The target is a sulfurtransferase TusA family protein from Hyphomicrobiales.

Target sequence: MKNNRTDFAETASEIDLRGLRCPMPVLRTQKYLKTLRAGDRLAVLADDPLAAIDIANLCREEGHLLIESRSRGEETGFLIEVGKDS

Starting nanobody (VHH), numbered sequentially along the chain: QVQLVESGGSLVQPGGSLRLSCAASGRTSSSWSWGWFRQAPGKEREFVAAIIGSRGITNYADSAKGRFTLSRDNTKNTVYLQMNSLKPDDTAVYYCAATNKLGDVDLEENYKYWGQGTQVTVSS

The two are predicted to dock like this:
Amino acid sequence: MKNNRTDFAETASEIDLRGLRCPMPVLRTQKYLKTLRAGDRLAVLADDPLAAIDIANLCREEGHLLIESRSRGEETGFLIEVGKDS
Amino acid sequence: QVQLVESGGSLVQPGGSLRLSCAASGRTSSSWSWGWFRQAPGKEREFVAAIIGSRGITNYADSAKGRFTLSRDNTKNTVYLQMNSLKPDDTAVYYCAATNKLGDVDLEENYKYWGQGTQVTVSS
């Protein structure tokens, strides 16, 4: 079937944060979003149960758009579009 | 499918300058990261410089700071490494690498695509 953990976009930047636990997934996500321009997209893969809450909060606080989250088993993929103020 | 081709490697005298180029073919994005690594005979391949993400944040190994400048031309899908004040210790095969995977850019395992290398020799 499709490789759905990383298939949000072939050319989007991506980061694999599986194996990391709070606060590391959100801190790494924040760090790498700062390397991208507004409108760019970052795909994040994580398996920390707290990642969904932390990343949603990060996006709200820093003005990024959490376009989609997609869970499979213990893993969740997040697709983030960088906001104007990043 | 991305292919990277380095060029510009040459023999130069100490104190000289060279500009290396790395041209990419295939689908890339301005949000990717690009790195240069080098390998001298008998040594492990080591990080030289990287340009990160669409903002183009640069990171240099200590051995390169102040002497090397990494730049990118998105219209030509090419990155450049300008090397000044070259020393015999800079003699190596220089490799260009690229990735859409963000992570520690000085780690080889984070790069998906590699060129075949270009030889730089600094000798009198």

All structures here are computed, and every verdict on binding is derived from them rather than measured.

## Variant 1: p.Ile52Ala

The CDR2 mutation p.Ile52Ala is predicted to be harmful relative to the starting design. The binder's Ile52 rests against Thr35, in a helix of the target, and with alanine the complex can no longer be modelled reliably. A lone methyl group is probably too short to maintain this nonpolar contact. The starting design remains the current lead.

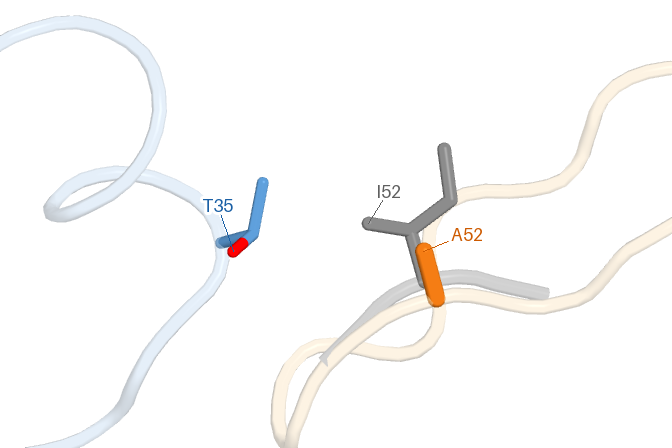
The binder's p.Ile52Ala beside target Thr35, with the old side chain gray, the new one orange and target residues blue. Dashes in these pictures mark polar contacts in a single prediction; the discussion ignores those that don't recur across predictions.

## Variant 2: p.Ile57Ser

Also in CDR2, p.Ile57Ser is predicted to be neutral. The binder's Ile57 likewise leans on target Thr35, whereas the small, polar serine makes no lasting contact. Since this loss costs nothing evident, position 57 appears more peripheral than position 52. The current lead is unchanged.

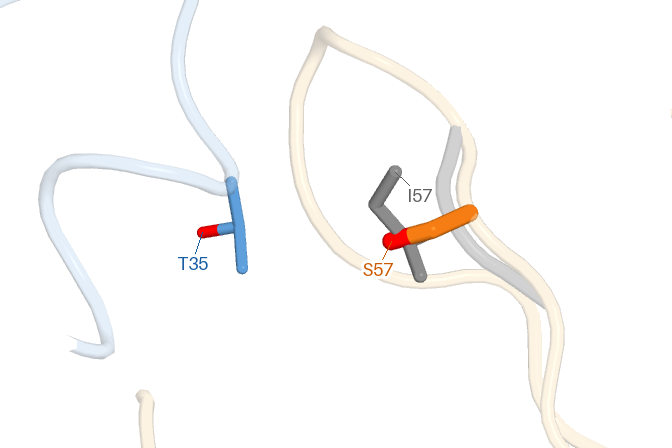
The p.Ile57Ser site with target Thr35.

## Variant 3: p.Ser29Glu, p.Gly53Asp, p.Asn100Ser

Together, p.Ser29Glu, p.Gly53Asp and p.Asn100Ser are predicted to be deleterious, and none is kept. In the current lead, Ser29 of CDR1 grazes target Thr11, and Gly53 of CDR2 grazes target Thr35 and Leu36. Asn100 of CDR3 lies against target Glu14 and hydrogen-bonds to the backbones of Ala12 and Glu14. The variant has no dependable binding geometry. Two new carboxylates near an acidic surface could be responsible, but the three effects cannot be separated.

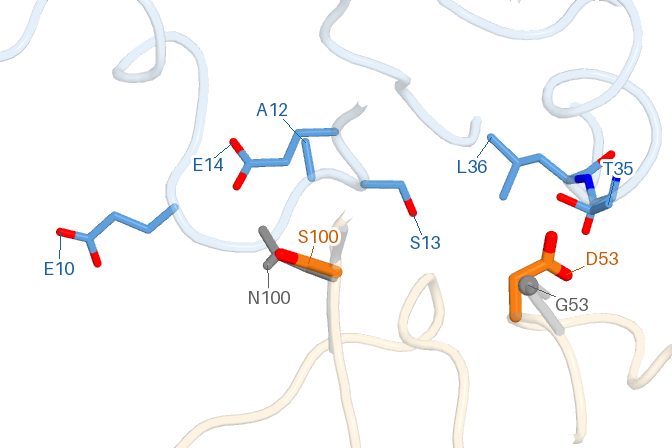
The p.Asn100Ser and p.Gly53Asp sites, laid onto the earlier design's pose, with target Ala12, Glu14, Thr35 and Leu36.

## Variant 4: p.Ser29Gly

On its own, p.Ser29Gly is predicted to be harmless. Glycine brushes target Thr11 just as serine does, suggesting that the hydroxyl contributes little. Elsewhere the binder's Leu102 loses contact with target Leu42, at no apparent cost. The starting design stays the current lead.

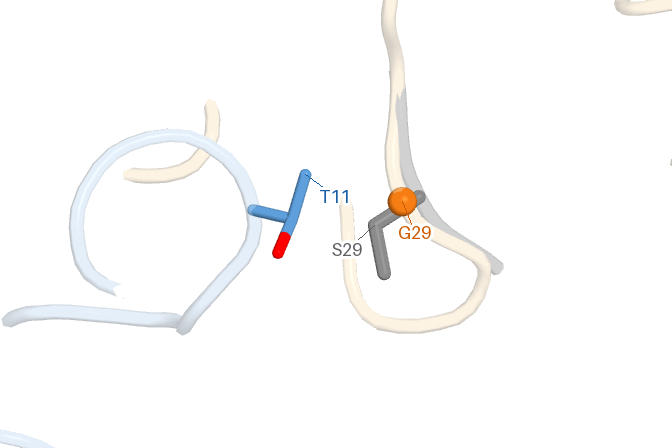
The p.Ser29Gly site with target Thr11.

## Variant 5: p.Ser31Ala

In CDR1, p.Ser31Ala is predicted to be strongly beneficial. The binder's Ser31 hydrogen-bonds to Ser13, on a target strand, through both backbone and side chain, and sits against target Asp40. Alanine gives up only the side-chain bond, while the binder's Leu102 gains contact with target Leu36.

A hydroxyl must shed water to enter an interface, and its hydrogen bond does not always repay that cost. A methyl group may simply seat better here. This variant becomes the current lead.

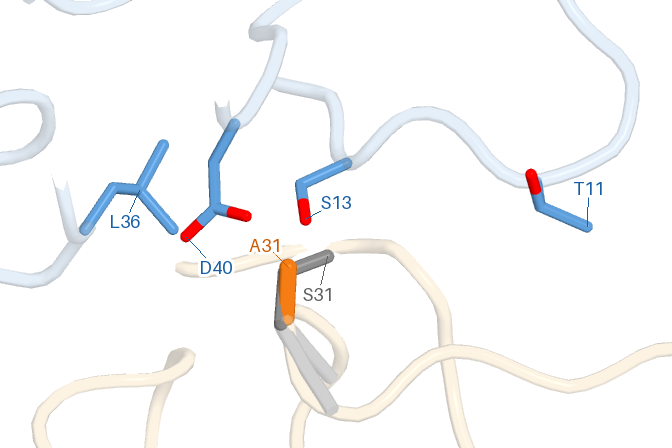
The p.Ser31Ala site with target Ser13, Leu36 and Asp40.

## Variant 6: p.Ser29Thr

The conservative mutation p.Ser29Thr is predicted to be severely harmful and is dropped. In the current lead, Ser29 now sits against target Thr11; with threonine, no credible complex emerges. The contacts do not explain so large an effect. Given that glycine is tolerated, threonine's branch may crowd the site or distort CDR1.

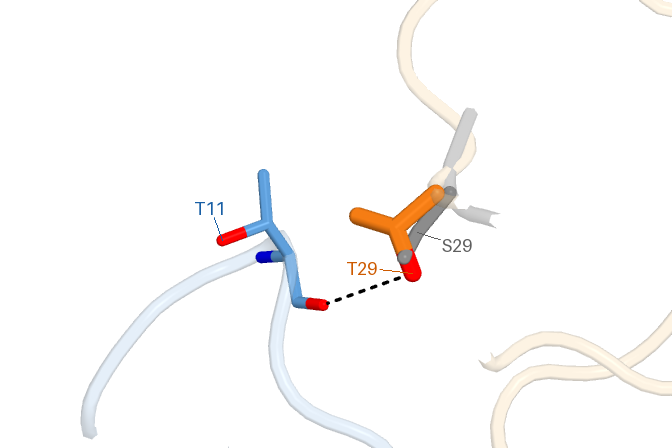
The p.Ser29Thr site with target Thr11.

## Variant 7: p.Asn100Asp

A strongly deleterious effect is predicted for p.Asn100Asp. The binder's Asn100 donates a hydrogen bond to the backbone of target Ala12, pairs backbone to backbone with Glu14, and lies against that glutamate. Aspartate leaves the binding mode uncertain. Although similar in shape, it lacks the amide donor and would bring negative charge next to Glu14, either of which could explain the result. The current lead stands.

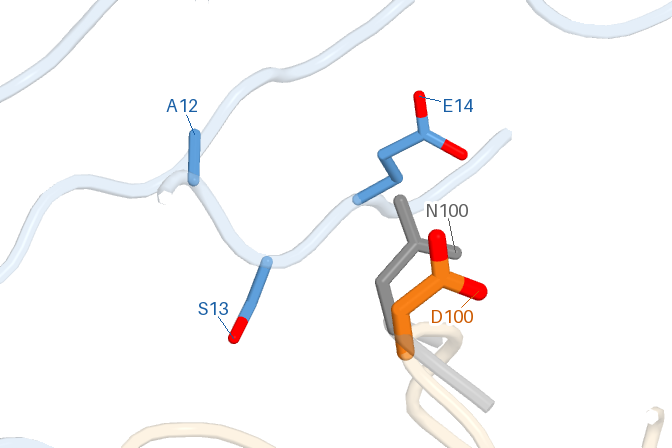
The p.Asn100Asp site with target Ala12, Ser13 and Glu14.

## Variant 8: p.Ser29Gly, p.Ile52Val, p.Ile57Pro

The combination of p.Ser29Gly, p.Ile52Val and p.Ile57Pro is predicted to be neutral. Gly29 meets target Thr11 more lightly than serine does, but Val52 and Pro57 both preserve the isoleucines' contact with target Thr35. The binder's Leu102 also reaches target Ile15. Valine, unlike alanine, seems to retain enough branched hydrocarbon for position 52. These mutations are not carried forward.

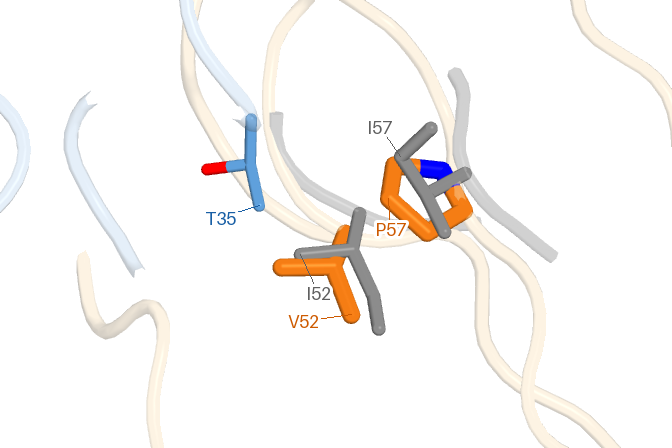
The p.Ile52Val and p.Ile57Pro sites with target Thr35.

## Variant 9: p.Arg55Gly

In CDR2, p.Arg55Gly is predicted to be very harmful. The binder's Arg55 lies across target Thr35 and Leu36, where the helix gives way to a loop, and hydrogen-bonds to both backbones. With glycine, the model settles on no convincing arrangement. The long side chain's packing and bonding apparently outweigh any repulsion from the nearby target Arg37, and glycine may also loosen the loop. The current lead keeps Arg55.

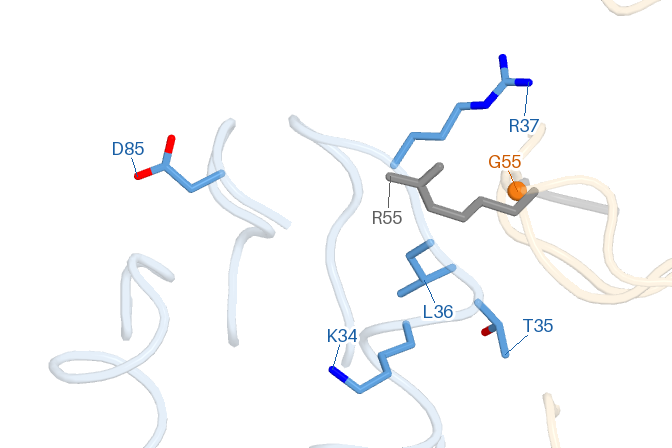
The p.Arg55Gly site with target Thr35, Leu36 and Arg37.

## Variant 10: p.Gly103Asn

The CDR3 mutation p.Gly103Asn is predicted to be highly beneficial. Glycine only skims target Ile15 and Tyr32. Asparagine nestles against both and adds a hydrogen bond to the backbone of target Asp16. It appears to fill an underused space between strand and helix while supplying a polar partner for the strand's edge. This variant, which also carries Ala31, becomes the current lead.

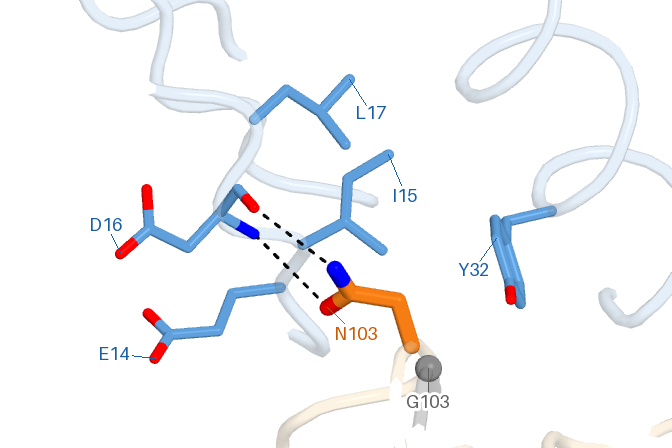
The p.Gly103Asn site with target Ile15, Asp16 and Tyr32.

## Variant 11: p.Ser54Thr, p.Leu102Asp, p.Asn103Met

Jointly, p.Ser54Thr, p.Leu102Asp and p.Asn103Met are predicted to be severely deleterious and are discarded. The variant cannot be placed on the target with confidence.

All three original residues are well connected. Ser54 in CDR2 hydrogen-bonds to target Thr35, Arg37 and Asp40. Leu102 in CDR3 pairs with the backbone of target Glu14 and fits among Ser13, Tyr32, Leu36 and Leu42. Asn103 bonds to the backbone of target Asp16. Putting a carboxylate into leucine's largely nonpolar site is a plausible cause, though no mutation is tested alone.

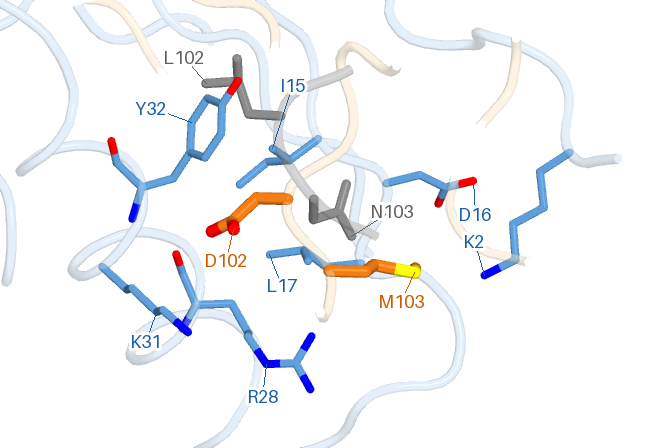
The p.Leu102Asp and p.Asn103Met sites with target Ile15, Asp16 and Tyr32.

## Variant 12: p.Arg55Gly

Applied to the current lead, which now has Asn103, p.Arg55Gly is again predicted to be very harmful. This time the complex can be inspected. Glycine keeps the backbone pairing with target Thr35, but loses arginine's packing on Thr35 and Leu36 and its bond to the Leu36 backbone. The binder's Ile52 also parts from Thr35, suggesting that Arg55 helps seat neighbouring CDR2 residues. The arginine is retained.

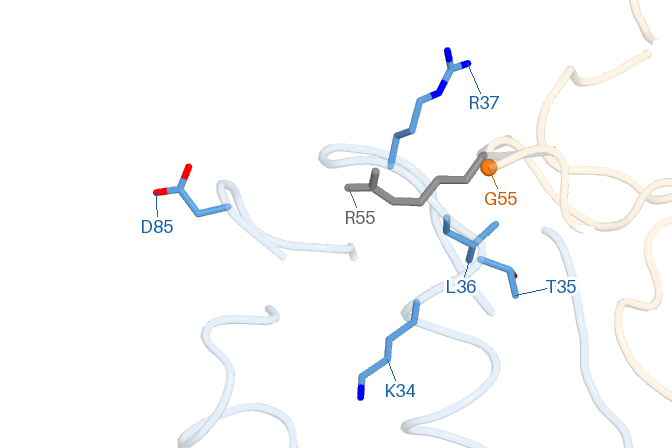
The p.Arg55Gly site in the Asn103 background, with target Thr35, Leu36 and Arg37.

## Variant 13: p.Ile57Thr, p.Asn100Arg, p.Lys101Arg

As a set, p.Ile57Thr, p.Asn100Arg and p.Lys101Arg are predicted to be helpful. Arg100 preserves asparagine's contacts with target Ala12 and Glu14 and adds a salt bridge to Glu14. The other changes lighten contact: Thr57 only grazes target Thr35, and Arg101 skims target Glu14, Ile15 and Asp16, whereas lysine rests on Glu14.

A positive hydrogen-bond donor suits this acidic strand, but the gain cannot be assigned to one mutation. All three pass into the new current lead.

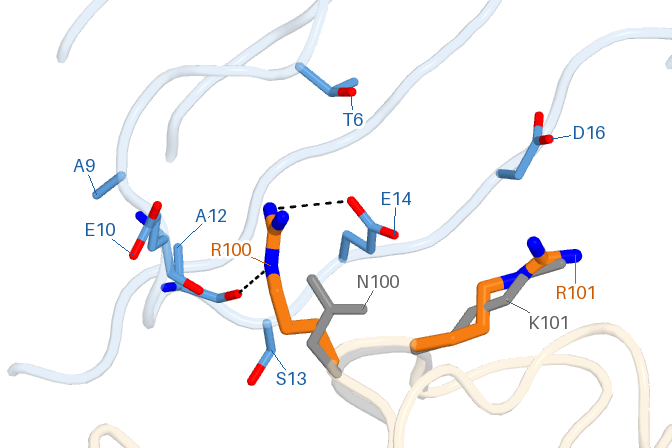
The p.Asn100Arg and p.Lys101Arg sites with target Ala12, Glu14 and Asp16.

## Variant 14: p.Arg27Ile, p.Ala31Ile, p.Arg55Leu

Combining p.Arg27Ile, p.Ala31Ile and p.Arg55Leu is predicted to be strongly deleterious. In CDR1, Ile27 forfeits arginine's salt bridge to target Glu10. Ile31 keeps the backbone bond to target Ser13 but leans on Thr11 and Ala12 instead of Asp40, while the binder's Trp32 loses its hold on Thr11. Leu55 retains arginine's packing but not its bonds to the backbones of target Leu36 and Ser86.

Lost polar contacts and crowding at position 31 may both contribute, in unknown shares. The current lead is unchanged.

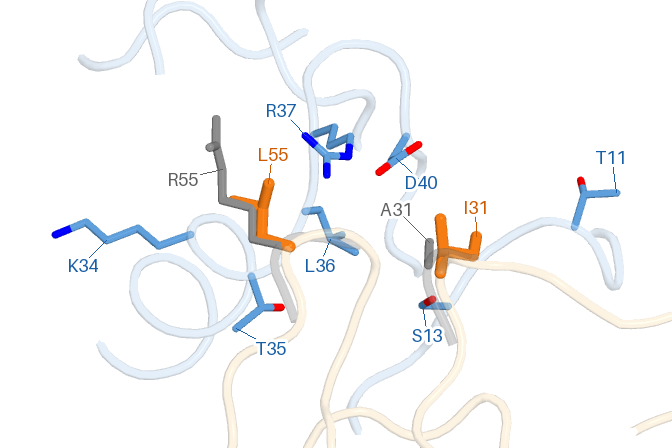
The p.Arg55Leu and p.Ala31Ile sites with target Thr11, Ser13, Thr35, Leu36 and Asp40.

## Variant 15: p.Asn103Arg

A harmful effect is predicted for p.Asn103Arg. Arginine still bonds to the backbone of target Asp16 and touches Tyr32, but it trades Ile15 for Leu17 and approaches the positively charged target Arg28. The binder's Leu102 loses Ile15 as well. Excess length and charge repulsion probably make arginine a poorer fit than the compact, neutral asparagine, which stays.

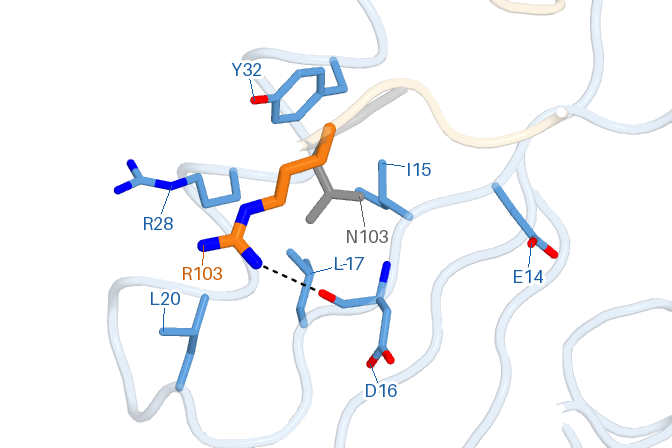
The p.Asn103Arg site with target Ile15, Asp16, Leu17, Arg28 and Tyr32.

## Variant 16: p.Arg100Lys

Exchanging one basic residue for another, p.Arg100Lys is predicted to be neutral. Lysine keeps the packing and backbone pairing with target Glu14 and newly touches target Glu10, but loses both the salt bridge and the bond to Ala12. Neither therefore seems indispensable; positive charge near these glutamates may suffice. The current lead retains Arg100.

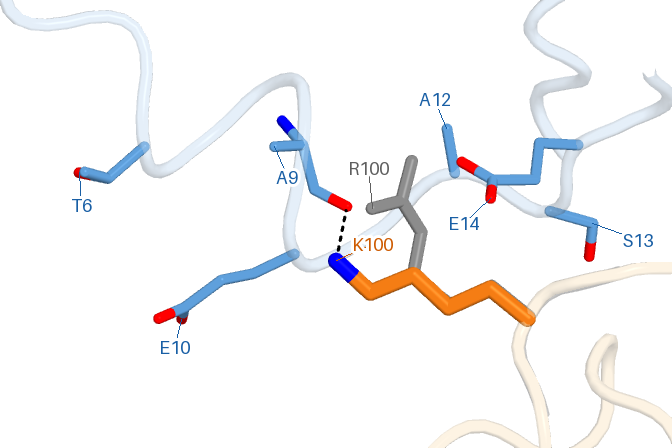
The p.Arg100Lys site with target Glu10, Ala12 and Glu14.

## Variant 17: p.Ser33Val

In CDR1, p.Ser33Val is predicted to be harmless. Neither serine nor valine makes sustained contact with the target, which likely explains the tolerance. A salt bridge appears between the binder's Arg101 and target Asp16 without improving the outcome, and the mutation is not adopted.

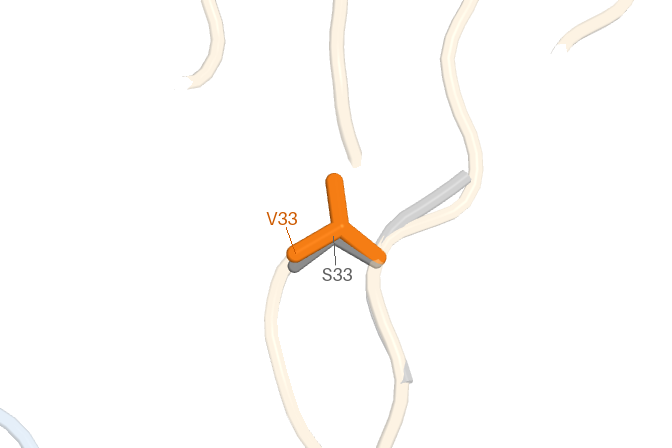
The p.Ser33Val site, with no target residue close enough to be drawn.

## What the target favors

The best design overall is variant 13, carrying p.Ser31Ala, p.Ile57Thr, p.Asn100Arg, p.Lys101Arg and p.Gly103Asn. It is predicted to bind far better than the starting design, with a confidently modelled interface.

Final sequence: QVQLVESGGSLVQPGGSLRLSCAASGRTSSAWSWGWFRQAPGKEREFVAAIIGSRGTTNYADSAKGRFTLSRDNTKNTVYLQMNSLKPDDTAVYYCAATRRLNDVDLEENYKYWGQGTQVTVSS

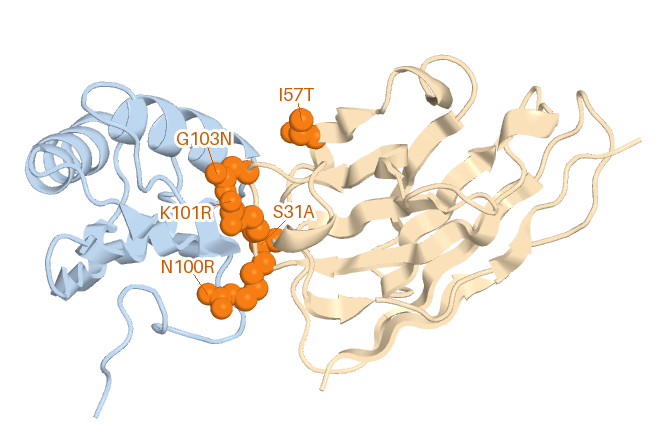
The whole final complex, with the target pale blue, the binder pale orange and side chains that differ from the start as orange spheres.

Along the target strand from Ser13 to Asp16, the predictions favor a CDR3 that pairs with the backbone and complements the side chains. Binder position 100 suits arginine or lysine beside target Glu14. Leu102 occupies the nonpolar patch of target Ile15, Tyr32, Leu36 and Leu42, and position 103 prefers a compact, neutral hydrogen-bonding residue, asparagine.

Around target Thr35, they favor isoleucine or valine at binder position 52, the hydrogen-bonding Ser54, and the long, polar Arg55. In CDR1, they favor alanine at 31 and serine or glycine at 29, with Arg27 and Trp32 engaging target Glu10 and Thr11. The support for Arg27, Trp32, Ser54 and Leu102 comes from contacts and combined mutations only. Positions 33 and 57 appear permissive.

The predictions disfavor negative charge at binder position 100, arginine at 103, threonine at 29, and trimming position 52 to alanine or 55 to glycine.